The target is a bacterial sigma-54 dependent DNA-binding response regulator.

Target sequence: MFQRKILIIDDEDVICKACKMVLNEQEFSCDHCLSGVEGLERVMNGSYDMLLLDMKLKDMDGMEILERVKKEKPDLYVIVITGYSTLANTVKAMKLGANDYLSKPFADHELIKAVKDLLNNDLLNKDQ

Starting nanobody sequence: QVQLQESGGGLVQAGGSLRLSCAASGSRFSFPFFGWYRQAPGKQRELVAHSLISGFTLYADSVKGRFTISRDNAKNTVYLQMNSLKPEDTAVYYCNAILVAKNGEVLDYWGQGTQVTVSS

The predicted pose of the binder on its target:
Amino acid sequence: MFQRKILIIDDEDVICKACKMVLNEQEFSCDHCLSGVEGLERVMNGSYDMLLLDMKLKDMDGMEILERVKKEKPDLYVIVITGYSTLANTVKAMKLGANDYLSKPFADHELIKAVKDLLNNDLLNKDQ
Amino acid sequence: QVQLQESGGGLVQAGGSLRLSCAASGSRFSFPFFGWYRQAPGKQRELVAHSLISGFTLYADSVKGRFTISRDNAKNTVYLQMNSLKPEDTAVYYCNAILVAKNGEVLDYWGQGTQVTVSS
């Protein structure tokens, strides 16, 4: 069985565990990293379908991770998740190629919808 | 093809209200991001509010508490309710929508703008 793989980069362990629980229940395979440096290495060397990326990390600028990831892996879906939201940062993330943006706090159904809209639309949009 | 059409601008006295609308046509999907920008004569275009598909909204400090952005995803339409208008709110207001395609391509759509003039 082929499972879609998601990496979560967020330095808040509670957030990572909550997101993994929600997404595993939806039958996605989820890994997480608590640091940007480790997360960037794993996403670049791994075979993930989606990255959930916190913009505010202790060790790296999440915007830098987003820019580098979309340059090297333009087909990788990226959803930005962050409690650090400004008008400028939201627009910048979208213009750097973030496929969606979730501002903390968000409900489980908001996370599920954002993930499924991208991964399911991959299969459907190409036929239409 | 996607098109954005603003409406609802006009002339209003200070202290008054206007409601702007922006209808998106030509898209089968809701947009993750709608924004309202404004540009006053001689100034750079500035973002005044945005609405994410999740329902999250943010506002520029200059309009916070006076402007309310909202969206109707079924109509693919975004609104800006502008209350307690001041002469410094005079500008052309532009609707913006952003969608990122699967291949990473950023699709950035703009309306033609609607004039808002606030007289003292």

All structures and effects on binding described here are computed predictions, not laboratory measurements.

## Candidate 1: positions 32 and 56

The nanobody mutations P32→W in CDR1 and F56→I in CDR2 give a large predicted loss. In the parent sequence, P32 only grazes target M94, N99 and D100, while F56 rests against target S85 and S103. The candidate cannot be placed reliably on the target, so there are no new contacts to show which mutation is responsible.

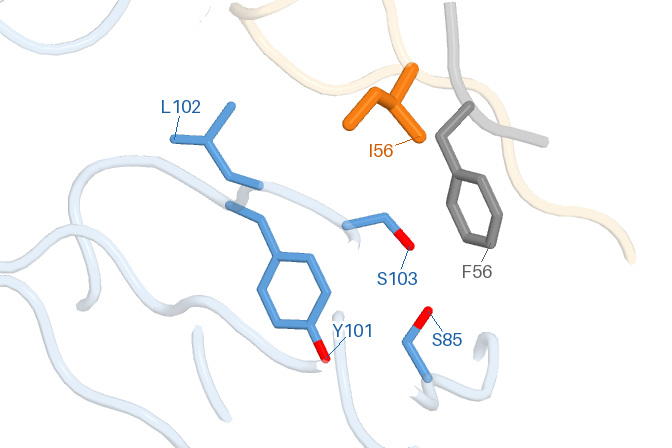
F56→I beside target S85, Y101, L102 and S103, with the old side chain gray, the new one orange and target residues blue. Throughout, dashed lines are the polar contacts of just the one model drawn; only those that persist from model to model count as bonds in the text.

## Candidate 2: positions 30, 58 and 98

Combining S30→R, L58→E and I98→L brings a predicted gain. In CDR2, L58 lay against target S85, T86 and L87; E58 keeps the L87 contact and hydrogen bonds to S85 and T90, whose hydroxyls suit a carboxylate. S30 had no lasting contact, whereas R30 reaches target L124, albeit near the like charge of K113. In CDR3, L98 retains target M94 but loses K95. The individual effects cannot be separated, and all three mutations enter the parent sequence.

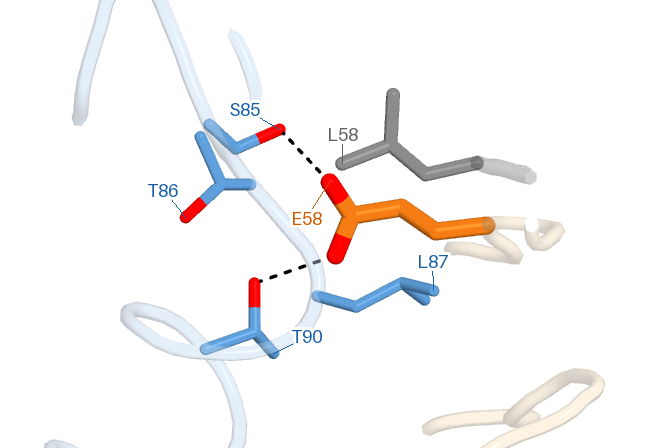
L58→E with target S85, T86, L87 and T90.

## Candidate 3: position 56

On its own, F56→Y causes a large predicted loss. The ring still lies against target Y101 and S103, but packing with S85 gives way to a hydrogen bond, and binder E58 loses its bond to target T90. The added hydroxyl may disturb the neighboring polar network.

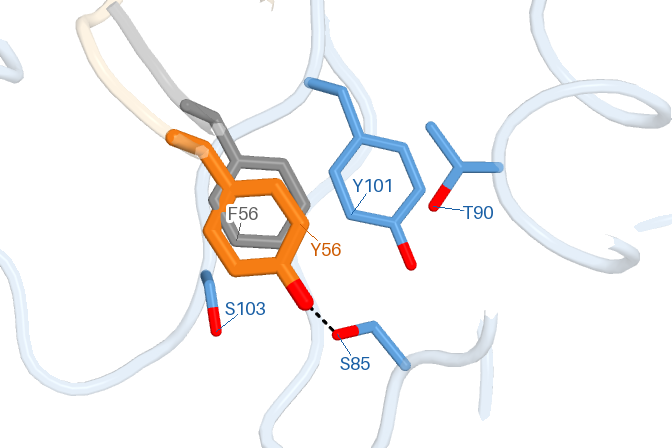
F56→Y among target S85, T90, Y101 and S103.

## Candidate 4: positions 32 and 103

Pairing P32→H with N103→V produces a large predicted loss. H32 settles against target N99, which proline only skimmed, while position 103 in CDR3 remains peripheral. Binder L52, S54 and F56 each lose an interaction, suggesting that the pair unsettles CDR2.

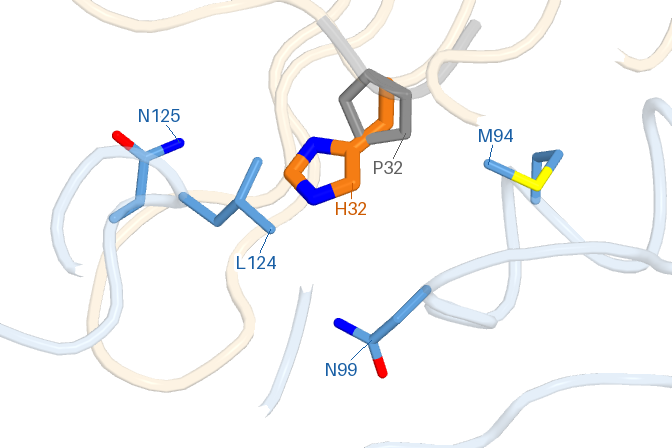
P32→H near target M94, N99, L124 and N125.

## Candidate 5: position 53

The CDR2 mutation I53→L yields a predicted gain. Isoleucine brushed target D100, and leucine makes similarly faint contact with N99, D100, K113 and L118. Next door, however, binder S54 gains a backbone hydrogen bond to target D100. Moving the side-chain branch away from the backbone may let the loop seat better. L53 joins the parent sequence.

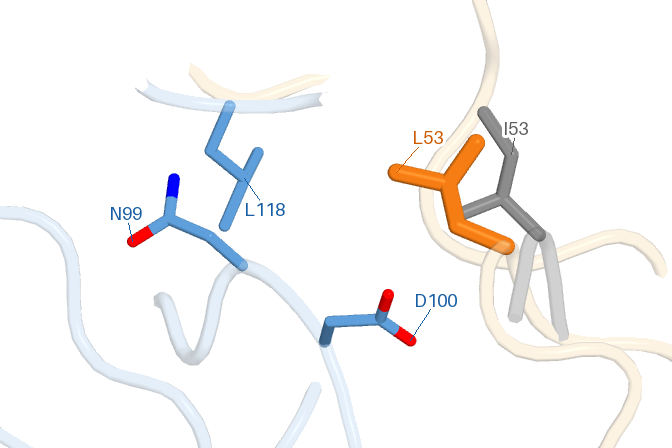
I53→L with target N99, D100 and L118.

## Candidate 6: positions 29 and 106

With F29→Y and V106→I, the result is a predicted loss. In CDR1, F29 lay against target L124 and D127; Y29 trades L124 for L123 and hydrogen bonds to the D127 backbone. Position 106 in CDR3 contacts target K95 either way. These contacts offer no clear explanation, but show that an added hydrogen bond need not improve a candidate.

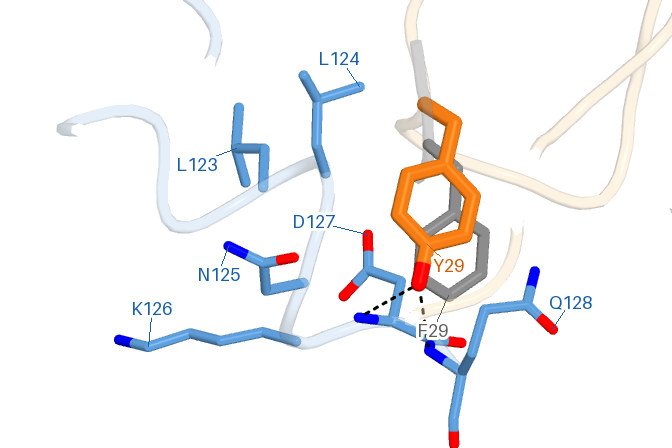
F29→Y along target residues L123 to Q128.

## Candidate 7: positions 52, 99 and 109

Together, L52→I, L99→F and Y109→A lead to a large predicted loss. Position 52 in CDR2 keeps target M94 but exchanges Y101 for T90. Neither CDR3 position touches the target consistently, before or after mutation, so any effect of theirs is probably indirect, perhaps through loop shape.

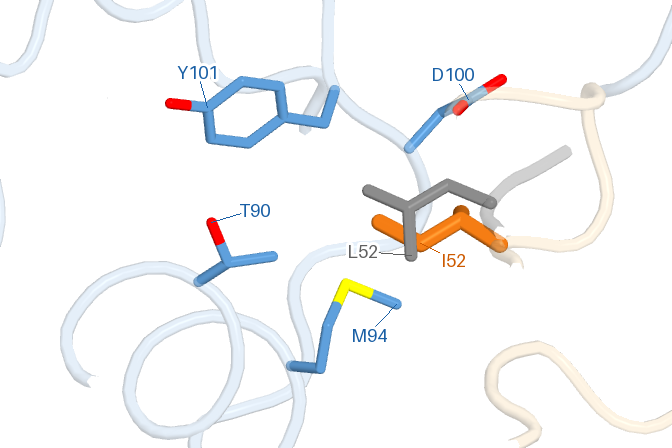
L52→I among target T90, M94, D100 and Y101.

## Candidate 8: position 54

S54→T, in CDR2, results in a large predicted loss. Serine hydrogen bonds to target D100 through both backbone and side chain, and also to the Y101 backbone. Threonine keeps the Y101 bond and touches target L102, but loses the D100 bonds. Its extra methyl group probably spoils their geometry.

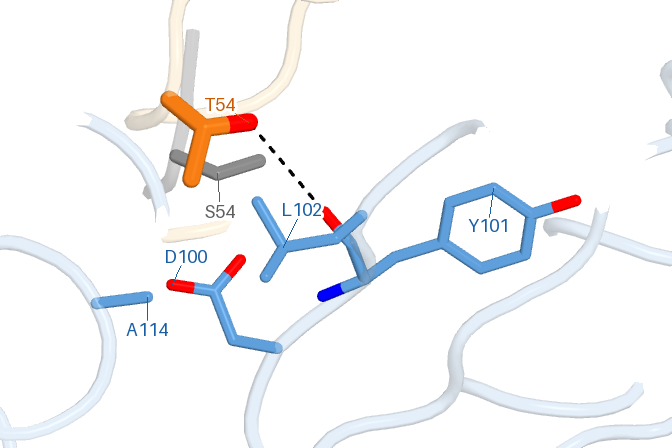
S54→T beside target D100, Y101, L102 and A114.

## Candidate 9: positions 29 and 52

F29→R with L52→I gives a predicted gain. R29 retains target L124 and D127, adds N125 and K126, and hydrogen bonds to the N125 backbone; a long, flexible donor plausibly suits this largely polar stretch. I52 keeps target M94 and Y101 while adding T90 and D100. Both mutations enter the parent sequence, and neither can be credited alone. Since I52 is tolerated here, the CDR3 mutations become the likelier cause of the loss in candidate 7.

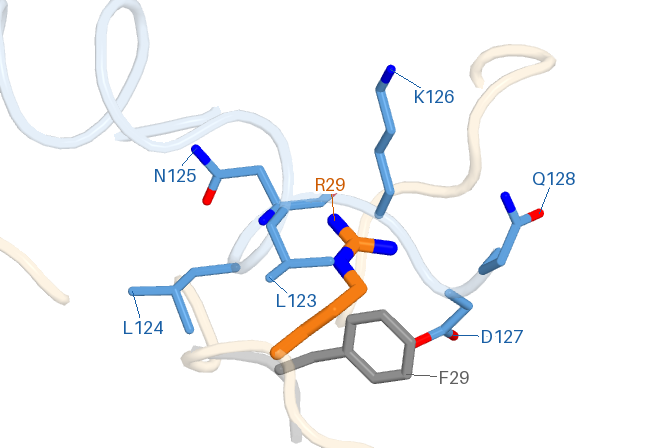
F29→R along target residues L123 to Q128.

## Candidate 10: position 53

L53→R leaves predicted binding essentially unchanged. Arginine preserves leucine's contact with target D100, reaches L118 and forms a salt bridge with D117. The cost of desolvating and ordering a charged side chain may offset these additions. The parent sequence keeps L53.

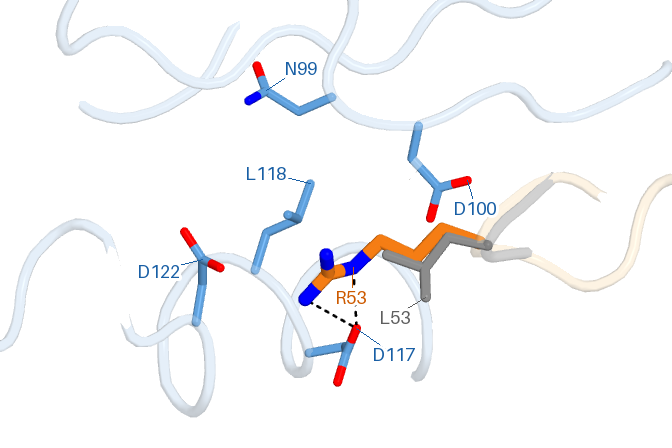
L53→R with target N99, D100, D117, L118 and D122.

## Candidate 11: positions 32, 100 and 102

The combination of P32→S, V100→I and K102→R is predicted to be about neutral. In CDR3, I100 keeps valine's contact with target G97 and adds N99. Binder positions 32 and 102 hardly reach the target in either form, which may explain the tolerance. None of these mutations is retained.

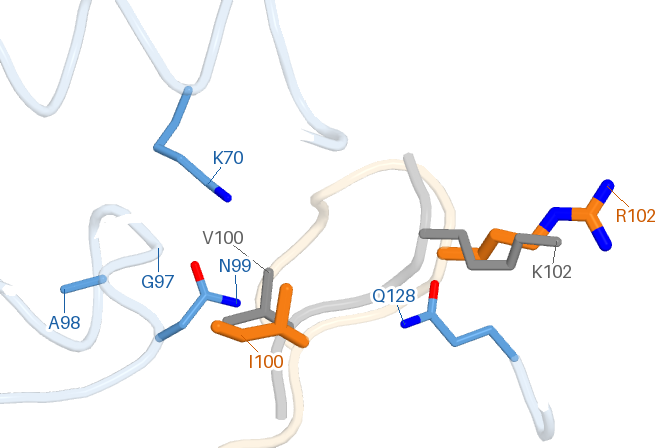
V100→I and K102→R near target K70, G97, A98, N99 and Q128.

## Candidate 12: position 52

I52→W incurs a predicted loss. Tryptophan keeps target M94, D100 and Y101 but swaps T90 for A98. Binder P32 and H50 gain interactions, while L53 and L98 lose contact with target D100 and K95, respectively. The interface seems to rearrange around the bulky ring at a net cost.

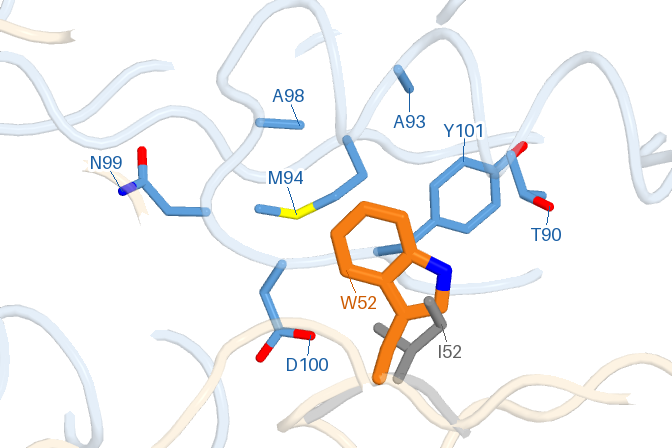
I52→W among target T90, M94, A98, D100 and Y101.

## Candidate 13: position 52

For I52→Y, the predicted loss is large. Isoleucine nestles among target T90, M94, D100 and Y101, but tyrosine yields no dependable model of the complex. Size alone is an unlikely cause, since the larger tryptophan does less harm. Ring shape or burial of the hydroxyl may matter.

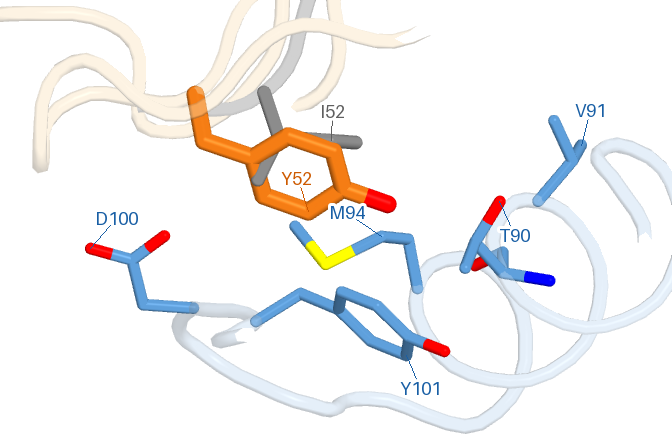
I52→Y with target T90, V91, M94, D100 and Y101.

## Candidate 14: positions 30 and 52

R30→I and the reversion I52→L amount to a predicted loss. In the parent sequence, R30 forms a salt bridge with target D117 despite nearby K113; I30 merely grazes target L124. L52 keeps target T90, M94 and Y101 but loses D100. Either mutation could be responsible, and a salt bridge gained between binder D108 and target K95 does not compensate.

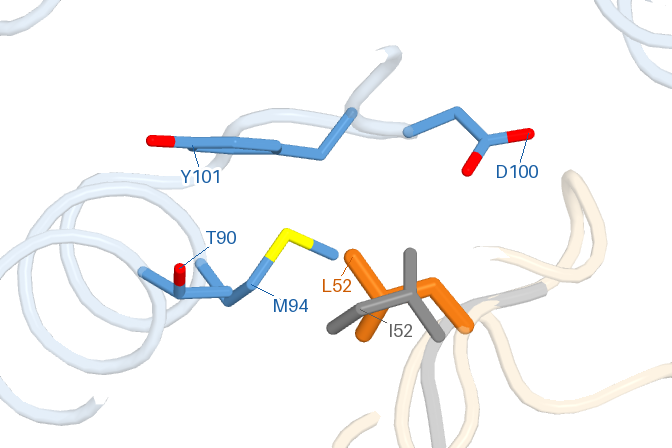
I52→L beside target T90, M94, D100 and Y101.

## Candidate 15: positions 52 and 103

Introducing I52→K and N103→R brings a large predicted loss. No reliable binding arrangement emerges, so only the old contacts offer a clue. N103 scarcely reached target P74, whereas I52 was closely packed, suggesting that a charge beside target M94 and Y101 is the greater liability.

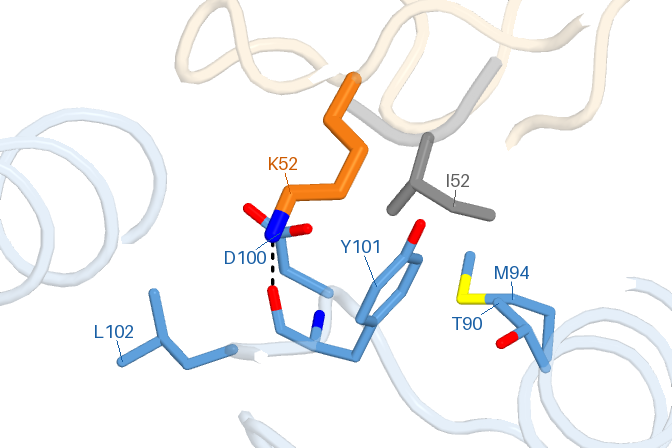
I52→K among target T90, M94, D100, Y101 and L102.

## What the target asks of a binder

The best design is candidate 9, which carries F29→R, S30→R, L52→I, I53→L, L58→E and I98→L. It shows a large predicted gain over the start and a confidently modelled interface.

Final sequence: QVQLQESGGGLVQAGGSLRLSCAASGSRRRFPFFGWYRQAPGKQRELVAHSILSGFTEYADSVKGRFTISRDNAKNTVYLQMNSLKPEDTAVYYCNALLVAKNGEVLDYWGQGTQVTVSS

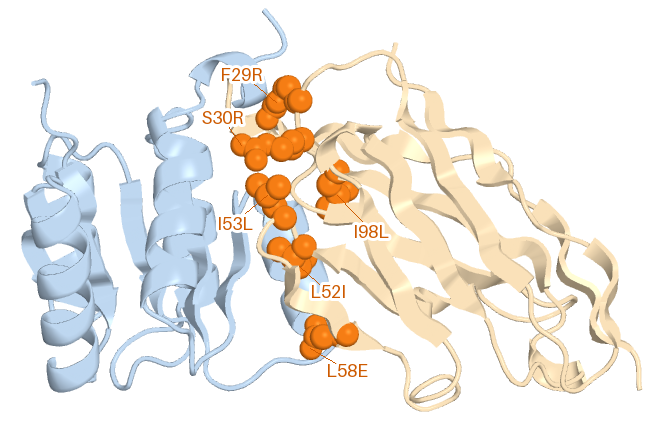
The final complex, with the target pale blue, the binder pale orange and side chains that differ from the start as orange spheres.

The predictions favor a hydrophobic center, with binder F33, L47, I52 and L98 covering the target helix around L87, V91 and M94. Binder H50, V100 and V106 extend this surface to target T90, G97 and K95, respectively.

CDR2 appears especially selective. The preferred residues are a compact aliphatic at 52, leucine or equally arginine at 53, serine at 54 to bond with target D100 and Y101, and phenylalanine at 56. Glutamate at 58, facing target S85 and T90, is also favored, as are CDR1 arginines at 29 and 30, facing the target's C-terminal tail and D117, although these were tested only in combinations.

The predictions argue against tryptophan, tyrosine and probably lysine at 52, threonine at 54 and tyrosine at 56. Less certainly, they discourage bulky rings at 32 and changing binder L99 and Y109 together. Around this target's hydrogen-bonding sites, even one extra methyl or hydroxyl group can bring a large predicted loss.